Client: How does a binder grip a surface where greasy side chains, which favor burial, lie among charged ones that need water or a partner? My target is the enamine deaminase RidA from unclassified Deltaproteobacteria.

Its sequence is: MRKSIGKVYHAGGRMPWGEGAVARGTFVFLSGTTGRDPETDLCPPSMGEQTLMCWDRIKESLEKVGTSCKNIVQRVTYVTDMDEWFSHGLLFQNRWMAKNCPELLDDEPGSALIGVTRLALREMKVEIMVVAVIPE

My starting minibinder, 70 residues long, is: SNLEIVEDAIDTFREIIAEADDGDDDDLDEEVEKFFEDSIKAIKKLGSSKLLQKFHFEASDLHRRVLKSR

Here is the predicted structure of the unmutated complex.
Amino acid sequence: MRKSIGKVYHAGGRMPWGEGAVARGTFVFLSGTTGRDPETDLCPPSMGEQTLMCWDRIKESLEKVGTSCKNIVQRVTYVTDMDEWFSHGLLFQNRWMAKNCPELLDDEPGSALIGVTRLALREMKVEIMVVAVIPE
Amino acid sequence: SNLEIVEDAIDTFREIIAEADDGDDDDLDEEVEKFFEDSIKAIKKLGSSKLLQKFHFEASDLHRRVLKSR
């Protein structure tokens, strides 16, 4: 079972995150996922392309254990440039979600967005860490 | 006013969406990317974190709604 606590609204608009989720089942705690392509060992140059790679890798990891992105209950996004996130990374994430997991656009997980000075490698622009459930 | 600049940017985004109705999704995606990049640069120059936040959330909300309707 995965159930949203509710949508969040501020100043006349719906926020791109949910208040949180209540879940029952087996929990999956993924390591932070970066935009490094596991086939080439390189990061694509843009934050948006790295965001697509993050989500492709997260999707694959969750499928390995018998769940999917719609069962994500918490998401933390670390970015090295907040403006680049809002002008590029977030747009690519929205597009990825619409194609691959539209349920998360309707029922967002509990979320945080955090700016950091840098990630583990200089070329890394975004890292996404999720918790999901294999629902009963 | 500075608020009008942000409101005009949001209205421009609505026009971009309306003109792209039933159009090529790839061309719309490229236009949206350029629009967000240019708008964020311009709105940052106003020096108000509140106005920038207003644009971020309102434009992103419209973007998500358009994507869900495709």

Consultant: We can judge each candidate against the parent, meaning the best design so far. All the structures and binding changes here are computational predictions, not observations.

Client: What's the binding verdict on valine 32 to alanine, in the binder's second helix?

Consultant: Unfavorable: weaker predicted binding. Valine grazes the target's Leu91, while the shorter alanine makes no lasting contact. The binder's Asp29 also loses its salt bridge to target Arg95, so the cost may be partly indirect. The parent stays.

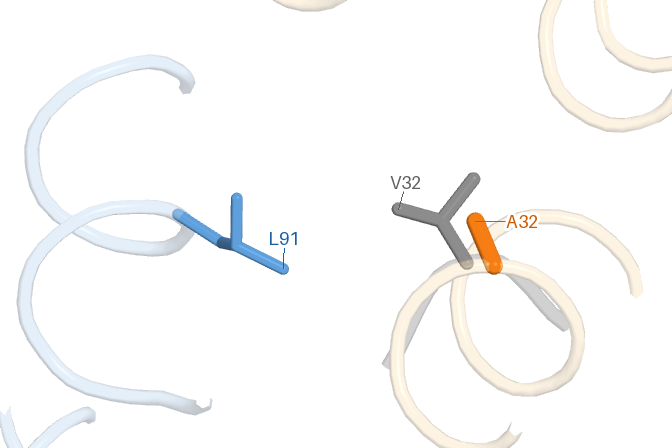
Valine 32 to alanine near target Leu91, with the old side chain gray, the new one orange and target residues blue. In every panel, a dashed line is a polar contact in that particular model; only those that persist from model to model count as bonds in the text.

Client: Could leucine 52 to arginine, in helix 3, give a tighter hold?

Consultant: No, the modelled hold is looser. Leucine lightly touches the target's Asp83. Arginine could in principle pair with that acid, but it finds no steady partner on the target.

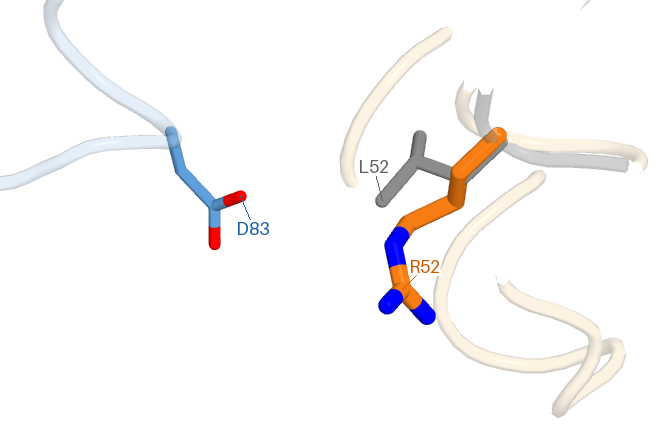
Leucine 52 to arginine near target Asp83.

Client: Is it true that glutamate 37 to arginine, arginine 64 to valine and lysine 68 to tyrosine would together leave binding unaffected?

Consultant: No, predicted binding drops. In helix 2, Arg37 makes fuller contact with target Ser87. In helix 3, Val64 and Tyr68 still rest against target Leu105 but give up the salt bridges to Glu108 and Asp106, respectively. Those losses plausibly matter, though no single swap can be blamed.

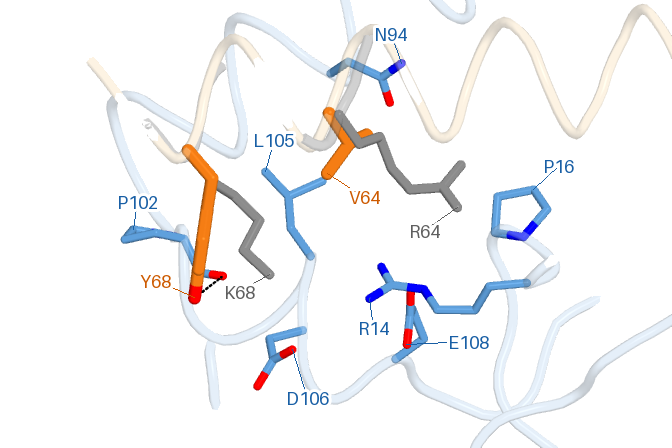
Arginine 64 to valine and lysine 68 to tyrosine, with target residues including Leu105, Asp106 and Glu108.

Client: What's the verdict on lysine 44 to arginine, in helix 2?

Consultant: Unfavorable: computed binding weakens. Arginine keeps the salt bridge to target Asp83 but loses lysine's packing against it, and the binder's Asp29 parts from target Arg95. Matching the charge is apparently not enough.

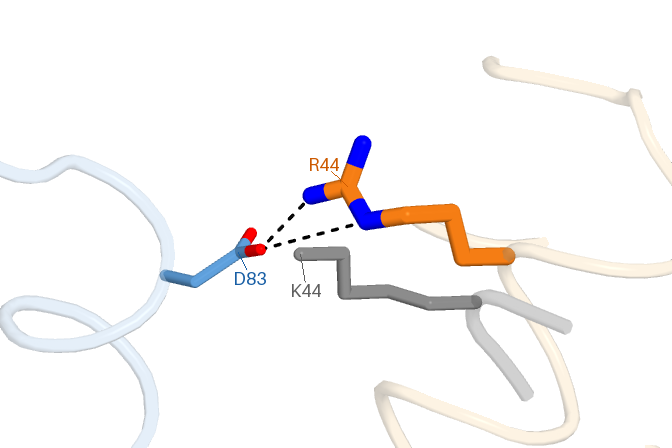
Lysine 44 to arginine beside target Asp83.

Client: Could aspartate 29 to tyrosine, in a binder loop, tighten the hold?

Consultant: No, the predicted hold is far looser. Aspartate both lies against target Arg95 and pairs with its charge. Neutral tyrosine keeps only the packing, which suggests that the charge pair matters in this pose.

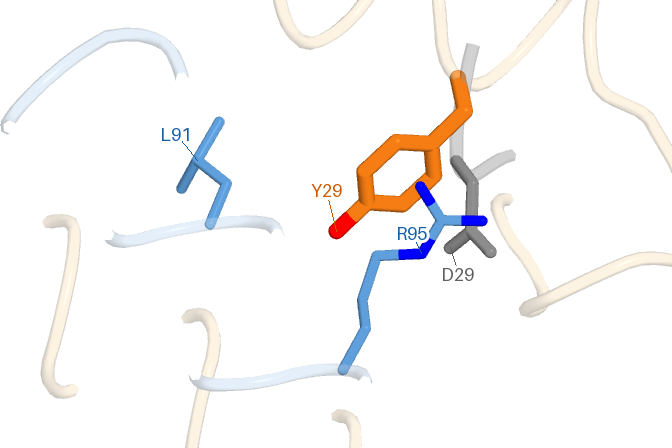
Aspartate 29 to tyrosine, with target Leu91 and Arg95.

Client: Would aspartate 29 to lysine leave binding unaffected?

Consultant: No, binding is expected to fall. Lysine leaves the like-charged target Arg95 and settles against His88. The binder's Glu33 also loses its bridge to Arg95, while its Asp25 gains one, perhaps softening the loss compared with tyrosine.

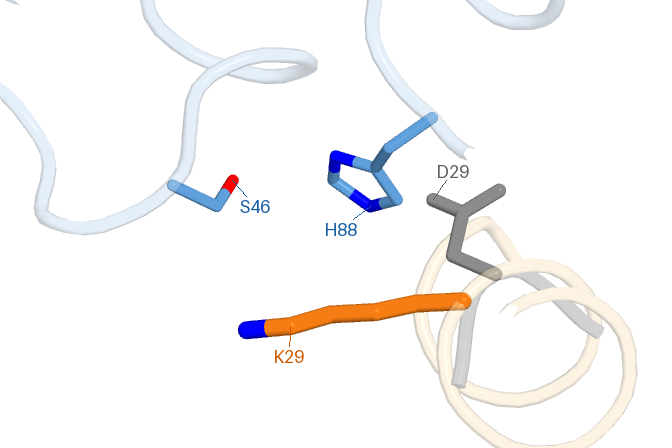
Aspartate 29 to lysine near target Ser46 and His88, with the old binder overlaid on the new pose.

Client: What's the verdict on glutamate 33 to histidine, isoleucine 40 to proline and lysine 68 to arginine?

Consultant: Strongly unfavorable: much weaker predicted binding. In helix 2, His33 touches target Leu91 and Phe92 but lacks the bridge to Arg95, and Pro40 loses isoleucine's contacts with target Phe86 and Ser87. Arg68 preserves the bridge to target Asp106. Proline also tends to disrupt helices, though its share of the damage is unknown.

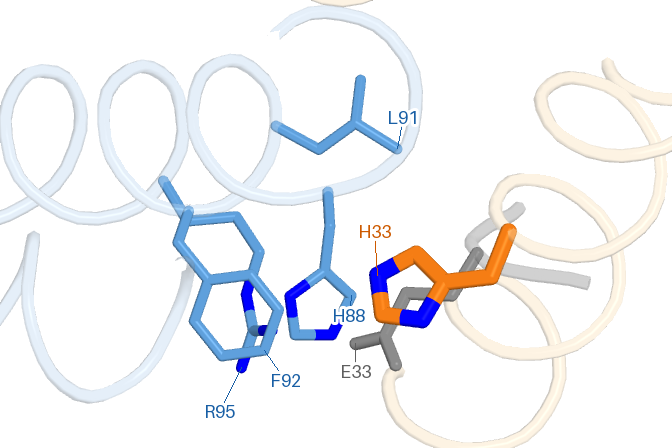
Glutamate 33 to histidine among target His88, Leu91, Phe92 and Arg95.

Client: Could phenylalanine 36 to glycine, glutamate 37 to leucine and aspartate 61 to serine improve the grip?

Consultant: No, the modelled grip loosens. Glycine removes a helix 2 ring that covers target Ser87 and Leu91. Leu37 gains contact with Ser87, while Ser61 in helix 3, like the aspartate, only skims target Arg14. Lost hydrophobic cover is a plausible cause, but the swaps aren't separated.

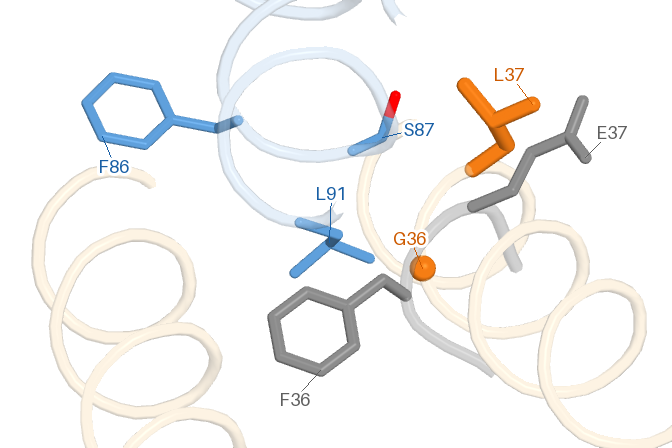
Phenylalanine 36 to glycine and glutamate 37 to leucine, with target Phe86, Ser87 and Leu91.

Client: Is it true that serine 60 to valine, in helix 3, would make no difference?

Consultant: No, predicted binding drops sharply. Serine just reaches target Leu90 and Asn94. Valine presses against Leu90, but the binder's Asp29 and Glu33 both lose their bridges to target Arg95. The branched side chain may nudge the binder out of register.

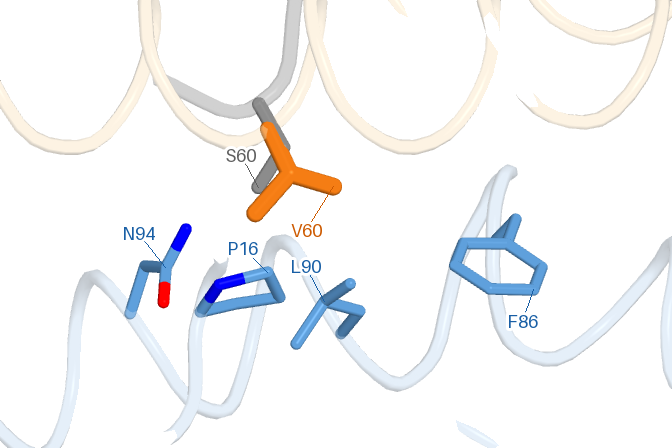
Serine 60 to valine amid target Pro16, Phe86, Leu90 and Asn94.

Client: What's the verdict on valine 32 to arginine?

Consultant: Unfavorable: weaker computed binding. The light touch on target Leu91 disappears, as it does with alanine, and the binder's Glu33 trades target Phe92 and Arg95 for a hydrogen bond to His88. Valine may help seat its neighbors. The starting design is still the parent.

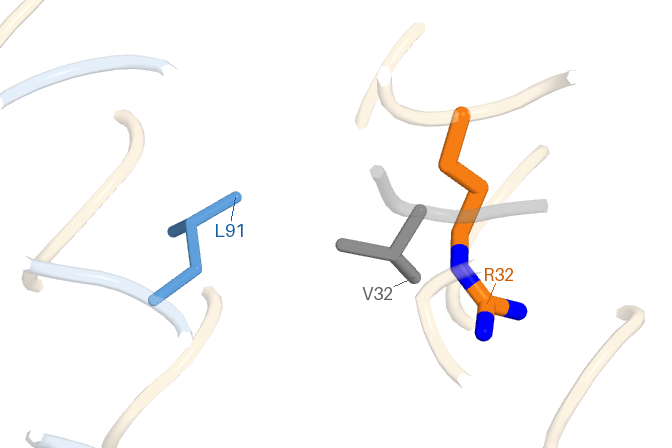
Valine 32 to arginine near target Leu91.

Client: Could aspartate 61 to tryptophan give a tighter hold?

Consultant: Yes, the predicted hold is tighter. Aspartate scarcely meets target Arg14, whereas tryptophan lies against both Arg14 and Pro16. Its broad ring probably suits the flat arginine group and nonpolar proline of this loop. The binder's His63 and Arg64 lose contacts with target Asn94, yet this candidate becomes the parent.

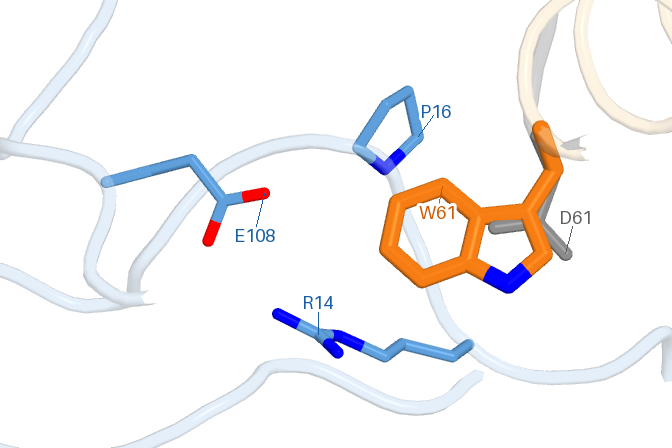
Aspartate 61 to tryptophan, with target Arg14, Pro16 and Glu108.

Client: Would arginine 64 to leucine leave that parent's binding unaffected?

Consultant: No, modelled binding falls steeply. Arginine bridges to target Glu108 and hydrogen bonds to the backbone of Pro16. Leucine contacts target Asn94 and Leu105 but can make neither polar link, which likely explains the drop.

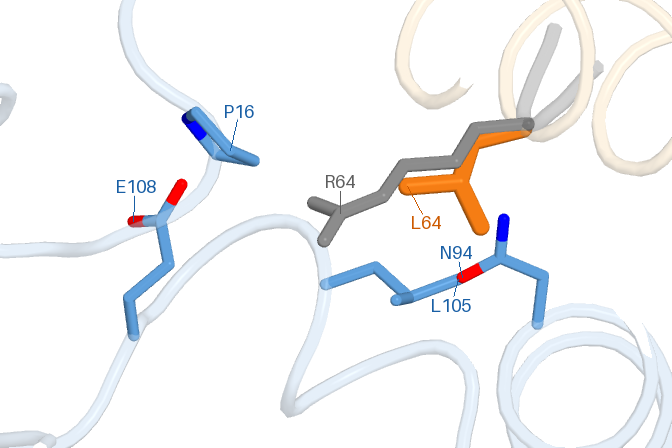
Arginine 64 to leucine, with target Pro16, Asn94, Leu105 and Glu108.

Client: What's the verdict on glutamate 37 to lysine, lysine 44 to glutamate and arginine 70 to tyrosine?

Consultant: Strongly unfavorable: far weaker predicted binding. The candidate can't be placed reliably, so its contacts are unknown. In the parent, Glu37 grazes target Ser87, terminal Arg70 has no steady partner, and Lys44 pairs with target Asp83. Glu44 might repel that acid, but this is only an inference.

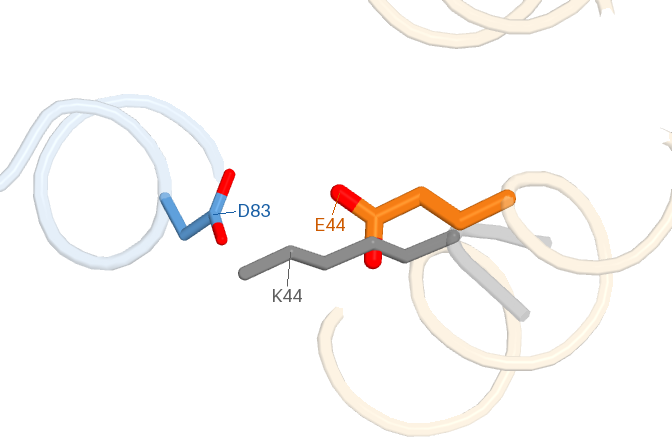
Lysine 44 to glutamate, with target Asp83.

Client: Could phenylalanine 13 to isoleucine, histidine 56 to phenylalanine and histidine 63 to leucine tighten the hold?

Consultant: Yes, the computed hold is tighter, and all three pass into the new parent. In helix 3, Phe56 and Leu63 keep the histidines' contacts with target Phe86 and Leu91, respectively, offering greasier surfaces to greasy partners. In helix 1, Ile13 reaches target Leu91, where phenylalanine has no steady contact.

The pose also shifts. The binder's Ile5 meets target Asp83, and its Ala9 and Thr12 meet target Ser87, while its Asp29 releases target Arg95. A better hydrophobic fit may be responsible, but the credit belongs to the set.

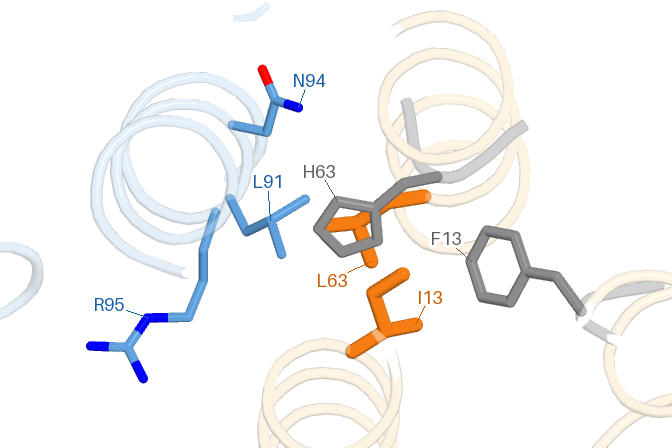
Histidine 63 to leucine and phenylalanine 13 to isoleucine, with target Leu91, Asn94 and Arg95.

Client: Is it true that isoleucine 5 to leucine, in helix 1, would leave binding unaffected?

Consultant: No, predicted binding rises, and Leu5 is carried forward. Both isomers sit against target Asp83, so that contact alone doesn't explain it. The binder's Gln53 now meets target Phe86 and its Phe56 meets target Ser87, so the different branching may let helix 3 settle closer.

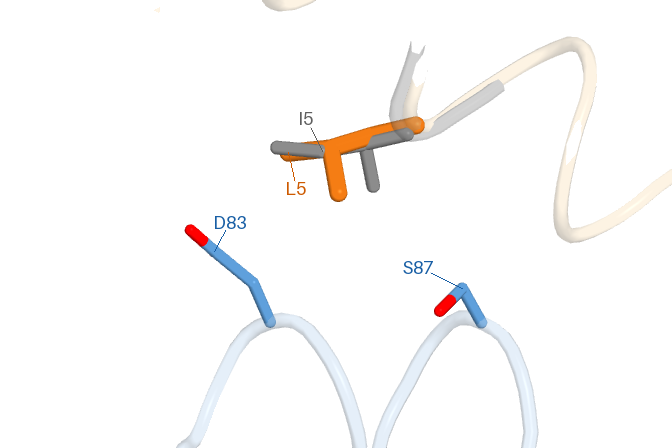
Isoleucine 5 to leucine near target Asp83 and Ser87.

Client: What's the verdict on arginine 64 to asparagine?

Consultant: Strongly unfavorable: much weaker expected binding, with no trustworthy placement. In this parent, arginine hydrogen bonds to target Asn94, lies along Asn94 and Leu105, and pairs with Glu108. Asparagine is polar but short and neutral, so it presumably can't do all those jobs.

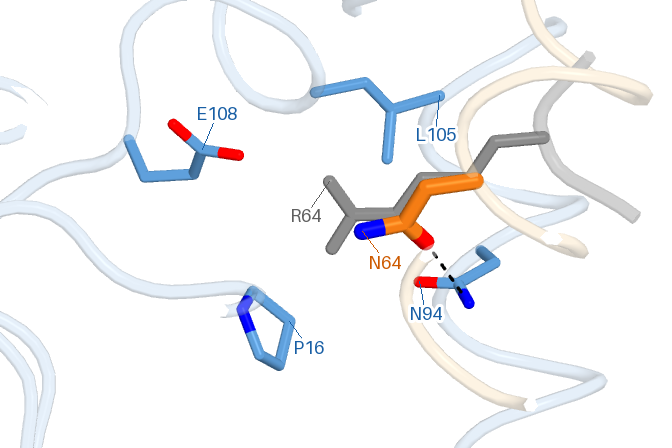
Arginine 64 to asparagine, with target Pro16, Asn94, Leu105 and Glu108.

Client: Which design comes out best overall?

Consultant: The one that adds Leu5, Ile13, Phe56, Trp61 and Leu63 to the start. Its predicted binding is far better than the starting design's, and its interface is confidently modelled.

Its sequence is: SNLELVEDAIDTIREIIAEADDGDDDDLDEEVEKFFEDSIKAIKKLGSSKLLQKFFFEASWLLRRVLKSR

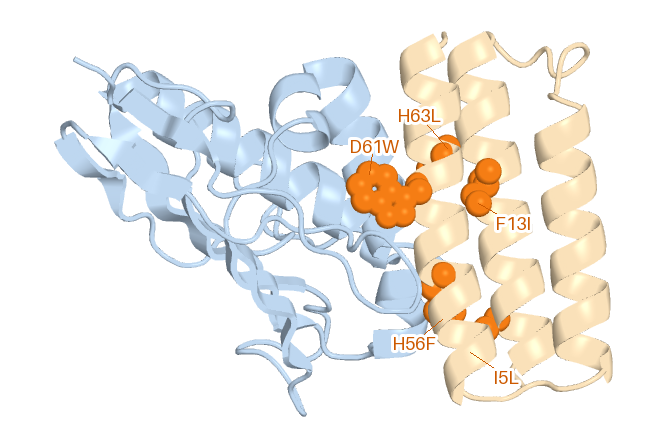
The whole final complex, with the target pale blue, the binder pale orange and side chains that differ from the start as orange spheres.

Client: So what does this target want from a binder?

Consultant: The predictions favor a nonpolar center flanked by matched charges, presented by helices 1 and 3. Aliphatic binder residues at 13, 16 and 63 cover target Leu91, and aromatics at 56 and 57 cover target Phe86. The binder's Phe57 and Trp61 lie on the target loop from Arg14 to Trp17, with Trp61 also hydrogen bonding to its backbone. At binder position 5, leucine is preferred to isoleucine.

Among polar residues, the binder's Arg64 has the strongest support, as a long, positive side chain reaching target Glu108. Binder Lys68 pairs with target Asp106, and binder Glu19 with target Arg95. Small hydroxyl side chains at binder positions 12 and 60 hydrogen bond to the target's Ser87 backbone and Asn94, respectively. Positions 12, 16, 19 and 57 are never varied, so their roles rest on modelled contacts alone.

The predictions argue against a shorter, neutral residue at 64, valine at 60, and giving up a salt bridge for local packing alone. Candidates that put glycine or proline in place of helical packing residues also fare badly, though always alongside other swaps.